# Binding a Bdellovibrionota SmpA/OmlA protein

A tryptophan sits on a strand of the target, a lipoprotein SmpA/OmlA domain-containing protein from Bdellovibrionota, among other aromatic rings and charged side chains. An 82-residue helical minibinder addresses this site, mainly through its second helix. Every structure and outcome here is computed, not measured.

Target: MRLLHICFFLFVACAQIQSESDQLDDIDKVLLVMKTKTTAELVKFFGEPDEISLSDDNKKMKIYRYKKSRVDAYVYGKNRNKISHLTIFFFKDFDNYTYLKKRFEKFKWLEKKLPDNKSGDVASDKYLVEIPERGMQFEYDNHTPKRKVMWIYFE

Starting binder: MEVTQEVIDEVTKQYKEIIKIYQSLSASKQREFRKLYQRVKMRYRQLVRAFESGDEDYDPEDLLGTILNVFSIFVEEVKASQ

A model of the two together, with the target as the first chain:
Amino acid sequence: MRLLHICFFLFVACAQIQSESDQLDDIDKVLLVMKTKTTAELVKFFGEPDEISLSDDNKKMKIYRYKKSRVDAYVYGKNRNKISHLTIFFFKDFDNYTYLKKRFEKFKWLEKKLPDNKSGDVASDKYLVEIPERGMQFEYDNHTPKRKVMWIYFE
Amino acid sequence: MEVTQEVIDEVTKQYKEIIKIYQSLSASKQREFRKLYQRVKMRYRQLVRAFESGDEDYDPEDLLGTILNVFSIFVEEVKASQ
């Protein structure tokens, strides 16, 4: 039996735990940023953006992109100190719905089943959730065994 | 379906048509469809990010299916509202 195989498994498990903790910390940072909706607070918590680009549908709005935290912040072009809205993208096979449910369960959840599109022929059991008291909106798939939250929108 | 640059270009073309449709709506209809339009934008950004970065956490083929579905939903709901 090789000890290197065991050490490699522990290293992979440790890296996975760190990544999930970083994503959870990013939700807290976003909530703080969205209290003031300023680029100063955005930069304080996330640093300088990796990229600044123009919004696809509004040339007066810029996107501050954070690759590691998977954050897109939409900033009014002429008033660069004001954030319109922000999105975090979740991509790991992590049960983030259970986390969000526990974290935000004391707030009112407005939940709506999204219509199915027949082109894929797979039952699409998707839901849109709004938590107005936190300015939050997200979508999840209700497929077993996990509910995946693919993005969280903040306004 | 394999996600190639040609596929991305076609999705981008469809996305730009959806932008035109949304921008042509009355202010009242834009409020009605704002959240659905936001879903369209989020899914487009996800697909493009996955394709450009080669990030192993993303599967562009899964994202492609999802984006085509939300595009279709947007078009059908706007059409039904007219």
């Amino acid at each position: 039996m090789r000890l290197l195989h065991i050490c490699f498994f522990l290293f992979v498990a440790c890296a996975q735990i760190q990544s999930e903790s970083d994503q959870l910390d990013d939700i807290d940072k976003v909530l703080l940023v969205m209290k003031t909706k300023t680029t100063a607070e955005l930069v304080k918590f996330f640093g300088e953006p990796d990229e600044i680009s123009l919004s696809d549908d509004n040339k007066k709005m810029k996107i501050y992109r954070y690759k590691k935290s998977r954050v897109d912040a939409y900033v009014y072009g002429k008033n660069r100190n004001k954030i319109s809205h922000l999105t975090i993208f979740f991509f790991k096979d992590f049960d983030n719905y259970t986390y969000l449910k526990k974290r935000f369960e004391k707030f009112k959840w407005l939940e709506k089943k999204l219509p199915d599109n027949k082109s894929g022929d797979v039952a699409s059991d998707k839901y849109l959730v709004e938590i107005p008291e936190r300015g939050m909106q997200f979508e999840y798939d209700n497929h077993t065994p996990k509910r995946k939250v693919m993005w969280i929108y903040f306004e | 379906m394999e996600v190639t640059q040609e596929v991305i270009d076609e999705v981008t073309k469809q996305y730009k048509e959806i932008i035109k449709i949304y921008q042509s709506l009355s202010a009242s209809k834009q409020r009605e469809f704002r959240k659905l339009y936001q879903r369209v934008k989020m899914r487009y950004r996800q697909l493009v990010r996955a394709f450009e970065s080669g990030d192993e956490d993303y599967d562009p083929e899964d994202l492609l299916g999802t984006i085509l579905n939300v595009f279709s939903i947007f078009v059908e709901e706007v059409k039904a509202s007219q």

All mutations are in the binder. Each design is made from the running best and compared with it, beginning with the starting binder.

## Design 1

Are glutamine 46 to alanine and arginine 49 to tryptophan bad news for binding?

Prediction: No, good news: binding rises.

On helix 2, Arg49 pairs with target Asp72 but lies near the like-charged Arg65. Trp49 gives up that salt bridge and still packs against target Arg65, Arg70 and Phe89, plausibly with less repulsion. Ala46 keeps target Phe89 but loses Phe91 and a hydrogen bond to the Met150 backbone. Both mutations carry forward, their shares unresolved.

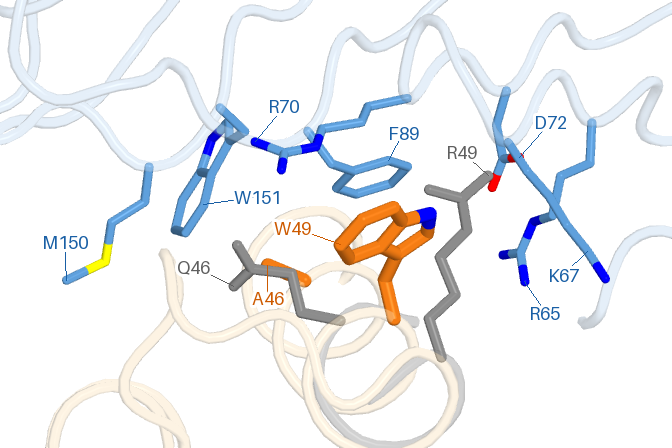
Arginine 49 to tryptophan and glutamine 46 to alanine near target Arg65, Arg70 and Phe89, with old side chains gray, new ones orange and target residues blue. In every panel, a dashed line is a polar contact in that particular model; the description keeps to bonds found in a majority of the models.

## Design 2

Do arginine 34 to aspartate and tyrosine 58 to phenylalanine make a better binder than the running best?

Prediction: No, they are on par.

Asp34, on helix 2, forfeits a salt bridge to target Glu155, which therefore seems dispensable. In the following loop, Phe58 trades target Phe90 and Met150 for Arg70. Neither mutation is kept.

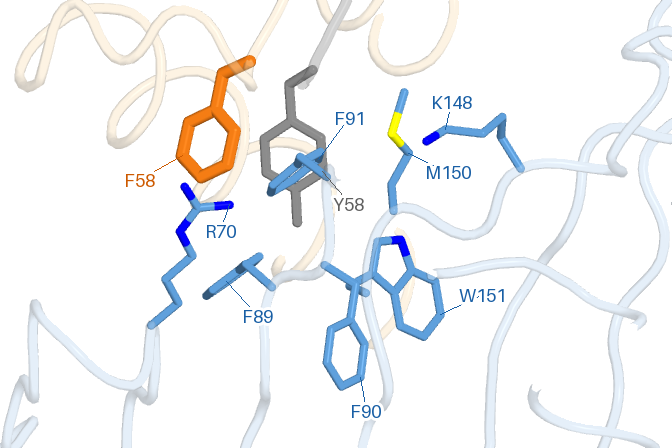
Tyrosine 58 to phenylalanine near target Arg70, Phe90 and Met150.

## Design 3

Would lysine 41 to asparagine be bad news for the binder?

Prediction: Yes, binding weakens.

Lys41, on helix 2, forms a salt bridge with target Asp57 and rests against Tyr74. The shorter, neutral asparagine hardly reaches either, suggesting that length and positive charge matter here. Lysine stays.

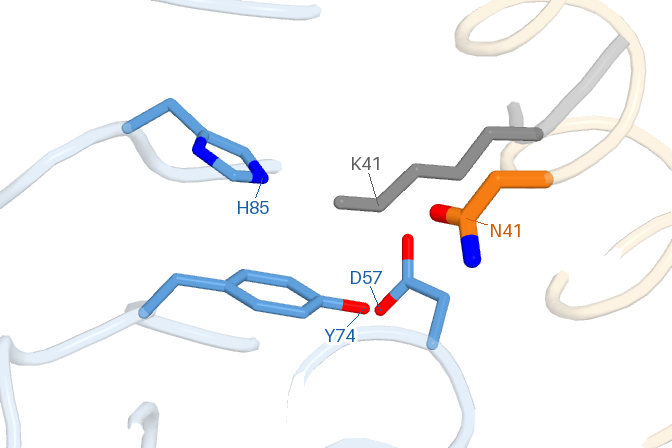
Lysine 41 to asparagine near target Asp57, Tyr74 and His85.

## Design 4

How is binding affected by isoleucine 19 to tryptophan, arginine 39 to lysine and lysine 41 to arginine?

Prediction: Very negatively.

Ile19, on helix 1, ordinarily packs against target Asp56 and Asp57, while Arg39 lies near target Lys112 and Lys41 pairs with Asp57. The mutant has no reliably modelled placement, so no new contacts explain the result. Tryptophan's bulk is one possible cause. All three are discarded.

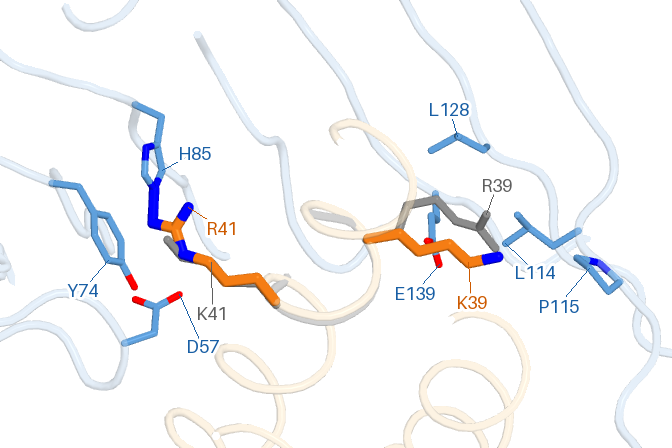
Lysine 41 to arginine and arginine 39 to lysine near target Asp57, Tyr74 and Glu139.

## Design 5

What happens to binding when the binder carries tyrosine 15 to histidine and glutamate 52 to tyrosine?

Prediction: It probably deteriorates.

Tyr15, on helix 1, leans on target Asp56, which the smaller histidine only grazes. Replacing Glu52 removes a salt bridge to target Arg65, and tyrosine finds no lasting partner. Either loss could matter, and both mutations are dropped.

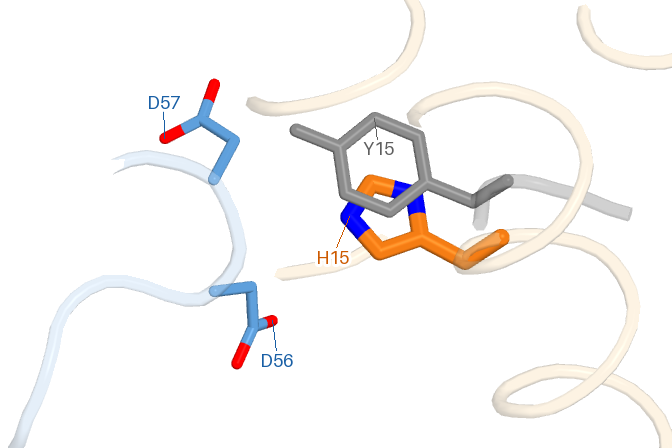
Tyrosine 15 to histidine near target Asp56 and Asp57.

## Design 6

Are lysine 41 to arginine, methionine 42 to alanine and threonine 66 to glutamine bad news for binding?

Prediction: Yes, binding suffers badly.

Arg41 preserves lysine's contacts and adds a hydrogen bond to target His85. Met42, in mid-helix 2, spans target Trp151 and Tyr153, whereas alanine touches only Trp151. On helix 3, Gln66 loosens the contact with target Lys126. Lost hydrophobic packing is a plausible cause, though Arg41 is not cleared. None is kept.

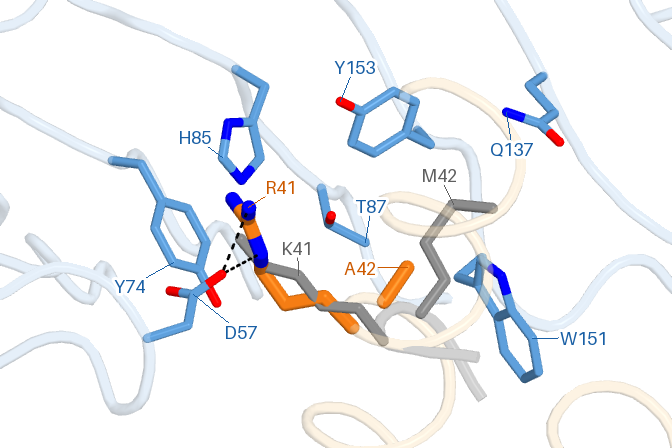
Lysine 41 to arginine and methionine 42 to alanine near target Asp57, His85, Trp151 and Tyr153.

## Design 7

Is the serine 53 to glutamate version a better binder than the running best?

Prediction: Yes, it is much the better binder.

Ser53, at the end of helix 2, has no stable partner. Glutamate reaches target Arg65 and Lys67 and forms salt bridges with both, apparently outweighing repulsion from target Glu51. This lone mutation earns the credit and carries forward.

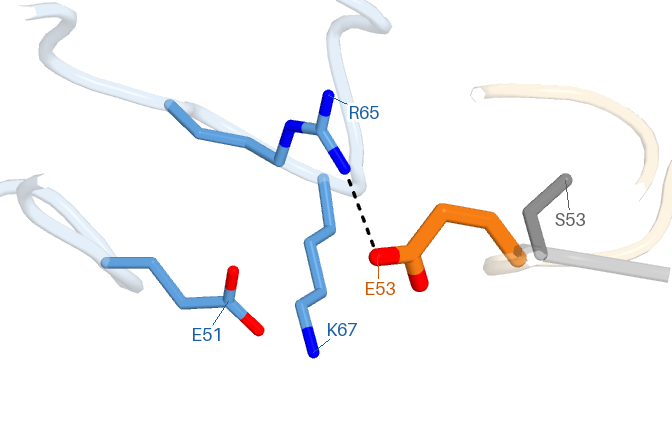
Serine 53 to glutamate near target Glu51, Arg65 and Lys67.

## Design 8

Would tyrosine 15 to phenylalanine and arginine 45 to alanine be bad news for the binder?

Prediction: Yes, binding declines.

Phe15 retains the packing on target Asp56. Ala45, on helix 2, still touches target Phe89 but loses arginine's salt bridges to Asp56 and Asp72. That seems the likelier cost, despite removing a positive charge near target Arg65. Neither is kept.

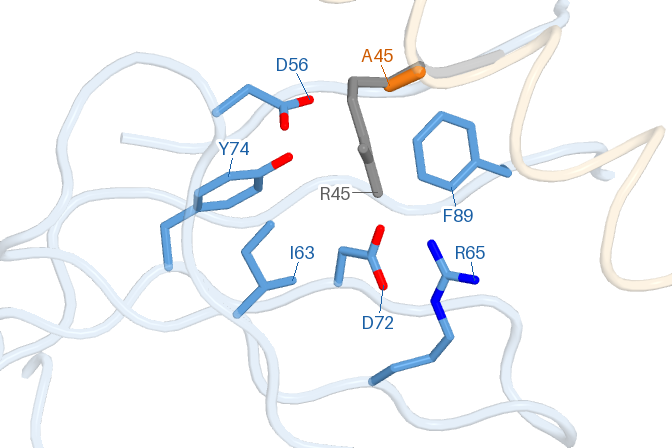
Arginine 45 to alanine near target Asp56, Arg65, Asp72 and Phe89.

## Design 9

How is binding affected by glutamate 52 to methionine and leucine 63 to isoleucine?

Prediction: Negatively, by a wide margin.

Met52 cannot pair with target Arg65. On helix 3, Ile63 touches target Met150 instead of Phe90, and binder Ala46 and Trp49 also lose Phe90. Both replacements of Glu52 accompany declines, suggesting its charge is useful, although neither comes alone. The pair is discarded.

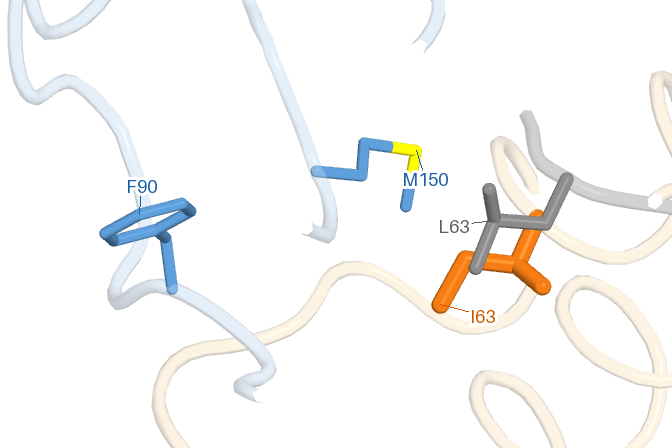
Leucine 63 to isoleucine near target Phe90 and Met150.

## Design 10

What happens to binding with tyrosine 37 to phenylalanine and arginine 43 to tryptophan?

Prediction: It probably stays level.

Both lie on helix 2. Without its hydroxyl, Phe37 touches target Asp57 but cannot hydrogen-bond to it. Trp43 exchanges a salt bridge to target Glu139 for a hydrogen bond and adds packing on Met150 and Trp151. Loss and gain may cancel. The running best is unchanged.

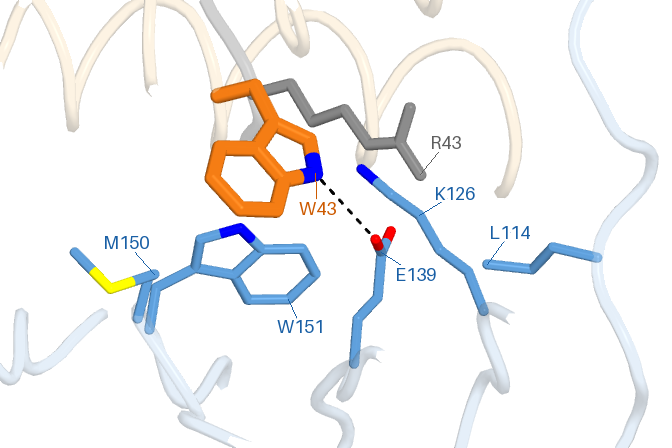
Arginine 43 to tryptophan near target Glu139, Met150 and Trp151.

## Design 11

Are arginine 34 to lysine and glutamine 38 to leucine bad news for binding?

Prediction: No, good news: binding rises.

Lys34 only brushes target Glu155, arginine's salt-bridge partner. Leu38, on helix 2, gives up a hydrogen bond to target Tyr153 but still packs against it. A nonpolar side chain may suit that ring better, and binder Lys41 also gains a hydrogen bond to target His85. Both mutations carry forward.

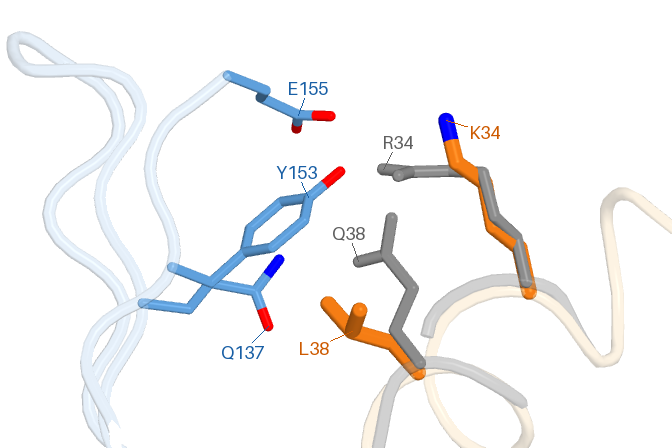
Glutamine 38 to leucine and arginine 34 to lysine near target Gln137, Tyr153 and Glu155.

## Design 12

Do leucine 38 to phenylalanine, arginine 39 to serine and glutamate 53 to alanine make a better binder than the running best?

Prediction: No, a much poorer one.

Phe38, though larger, scarcely meets target Tyr153. Ser39 trades packing on target Leu114 for a hydrogen bond to Glu139. Ala53 abandons the salt bridges to target Arg65 and Lys67, which Design 7 makes a likely contributor. None is kept.

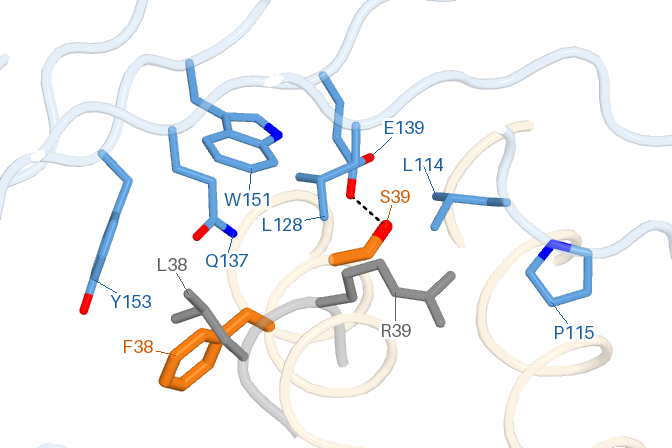
Arginine 39 to serine and leucine 38 to phenylalanine near target Leu114, Glu139 and Tyr153.

## Design 13

Would tyrosine 37 to phenylalanine and leucine 38 to isoleucine be bad news for the binder?

Prediction: Yes, binding falls.

Phe37 loses the hydrogen bond to target Asp57 and most of its contact there. Ile38 keeps target Tyr153 and adds Gln137. The contacts point toward the missing hydroxyl, without isolating it. The pair is dropped.

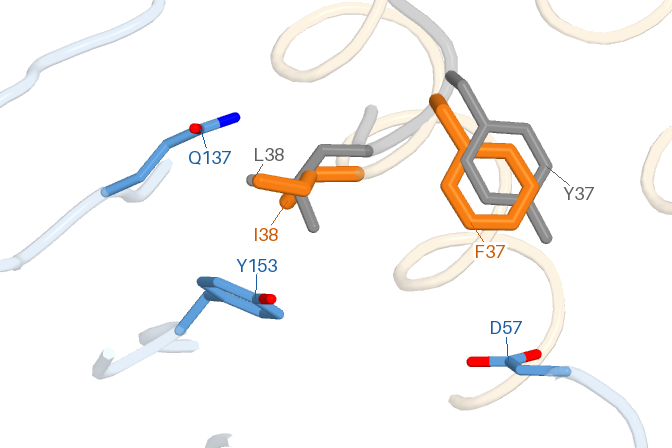
Leucine 38 to isoleucine and tyrosine 37 to phenylalanine near target Asp57, Gln137 and Tyr153.

## Design 14

With Lys34 and Leu38 now in place, how is binding affected by tyrosine 37 to phenylalanine and arginine 43 to tryptophan?

Prediction: It isn't, really.

Phe37 again loses its hydrogen bond to target Asp57, while Trp43 engages target Glu139, Met150 and Trp151. Binder Arg39 picks up a salt bridge to Glu139, perhaps helping to balance the exchange. Neither mutation is kept.

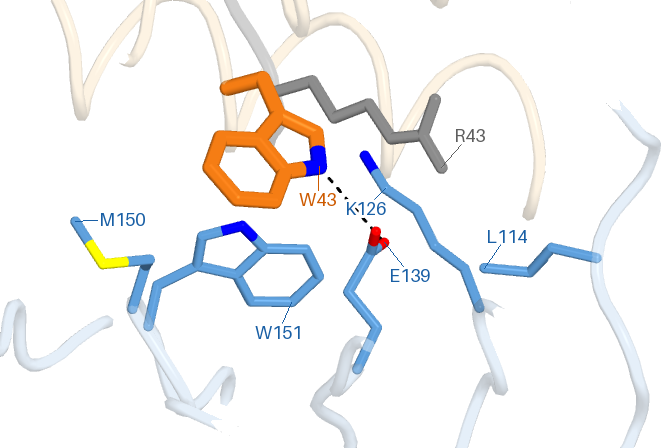
Arginine 43 to tryptophan near target Glu139, Met150 and Trp151.

## Design 15

What happens to binding with glutamine 23 to asparagine, alanine 46 to glutamate and aspartate 57 to glutamate?

Prediction: It probably deteriorates sharply.

On helix 1, the shorter Asn23 loses a hydrogen bond to the backbone of target Asp57. Glu46 puts a charge against the nonpolar target Phe89 and Met150, which may be costly. In the binder's loop, Glu57 leaves target Phe91 and Lys148 for a backbone hydrogen bond with Lys92. All three are discarded.

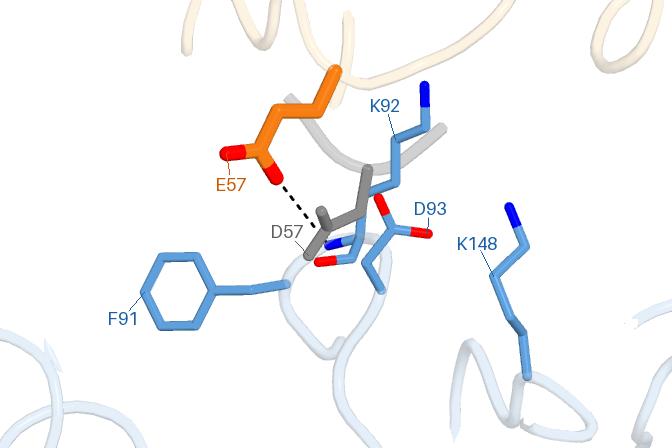
Binder aspartate 57 to glutamate near target Phe91, Lys92 and Lys148.

## Design 16

Are leucine 38 to isoleucine, arginine 43 to tryptophan and proline 60 to leucine bad news for binding?

Prediction: No, good news: binding rises.

Ile38 adds target Gln137 to its Tyr153 contact. Trp43 replaces the salt bridge to target Glu139 with a hydrogen bond and packs on Met150 and Trp151. Both now appear with binder Tyr37 intact, which may let their packing pay off. Position 60 has no steady target contact before or after, though leucine might stabilize helix 3. Binder Glu53 loses contacts with target Arg65 and Lys67, so the gain is only partly explained. All three carry forward.

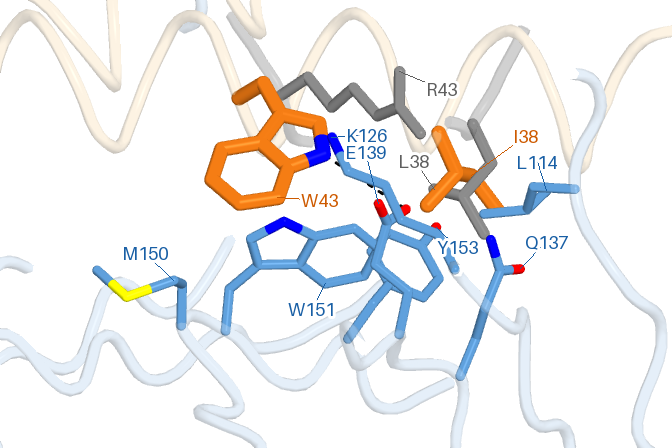
Arginine 43 to tryptophan and leucine 38 to isoleucine near target Gln137, Glu139, Trp151 and Tyr153.

## What this target wants

Design 16 is the overall best, with a confidently modelled interface and far better predicted binding than the starting binder.

Final binder: MEVTQEVIDEVTKQYKEIIKIYQSLSASKQREFKKLYIRVKMWYRALVWAFEEGDEDYDLEDLLGTILNVFSIFVEEVKASQ

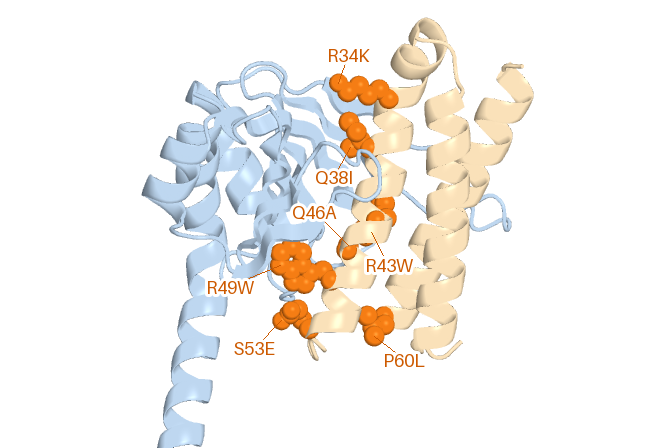
The final complex, with the target pale blue, the binder pale orange and side chains that differ from the start as orange spheres.

The predictions favor a hydrophobic stripe along binder helix 2: leucine or isoleucine at 38 against target Tyr153, Met42 across target Phe89, Trp151 and Tyr153, a small Ala46, and Trp49 against target Arg65, Arg70 and Phe89. Trp43 fits beside target Met150 and Trp151, though its benefit is never isolated.

Around that stripe, they favor complementary charge: binder Lys41 and Arg45 facing target Asp57, Asp56 and Asp72, and binder Glu52 and Glu53 near target Arg65 and Lys67. Lys41 and Glu53 have the cleanest evidence, although Glu53 has no steady contact in the final model. Binder Tyr15, Ile19, Gln23 and Tyr37 hold the target's Asp56–Asp57 loop, while position 34 appears tolerant.

The predictions argue against shortening binder Lys41, Met42 or Arg45, neutralizing Glu52 or Glu53, placing a charge at 46, or adding bulk at 19 or 38. Apart from position 41, these warnings rest on combined mutations and remain inferences.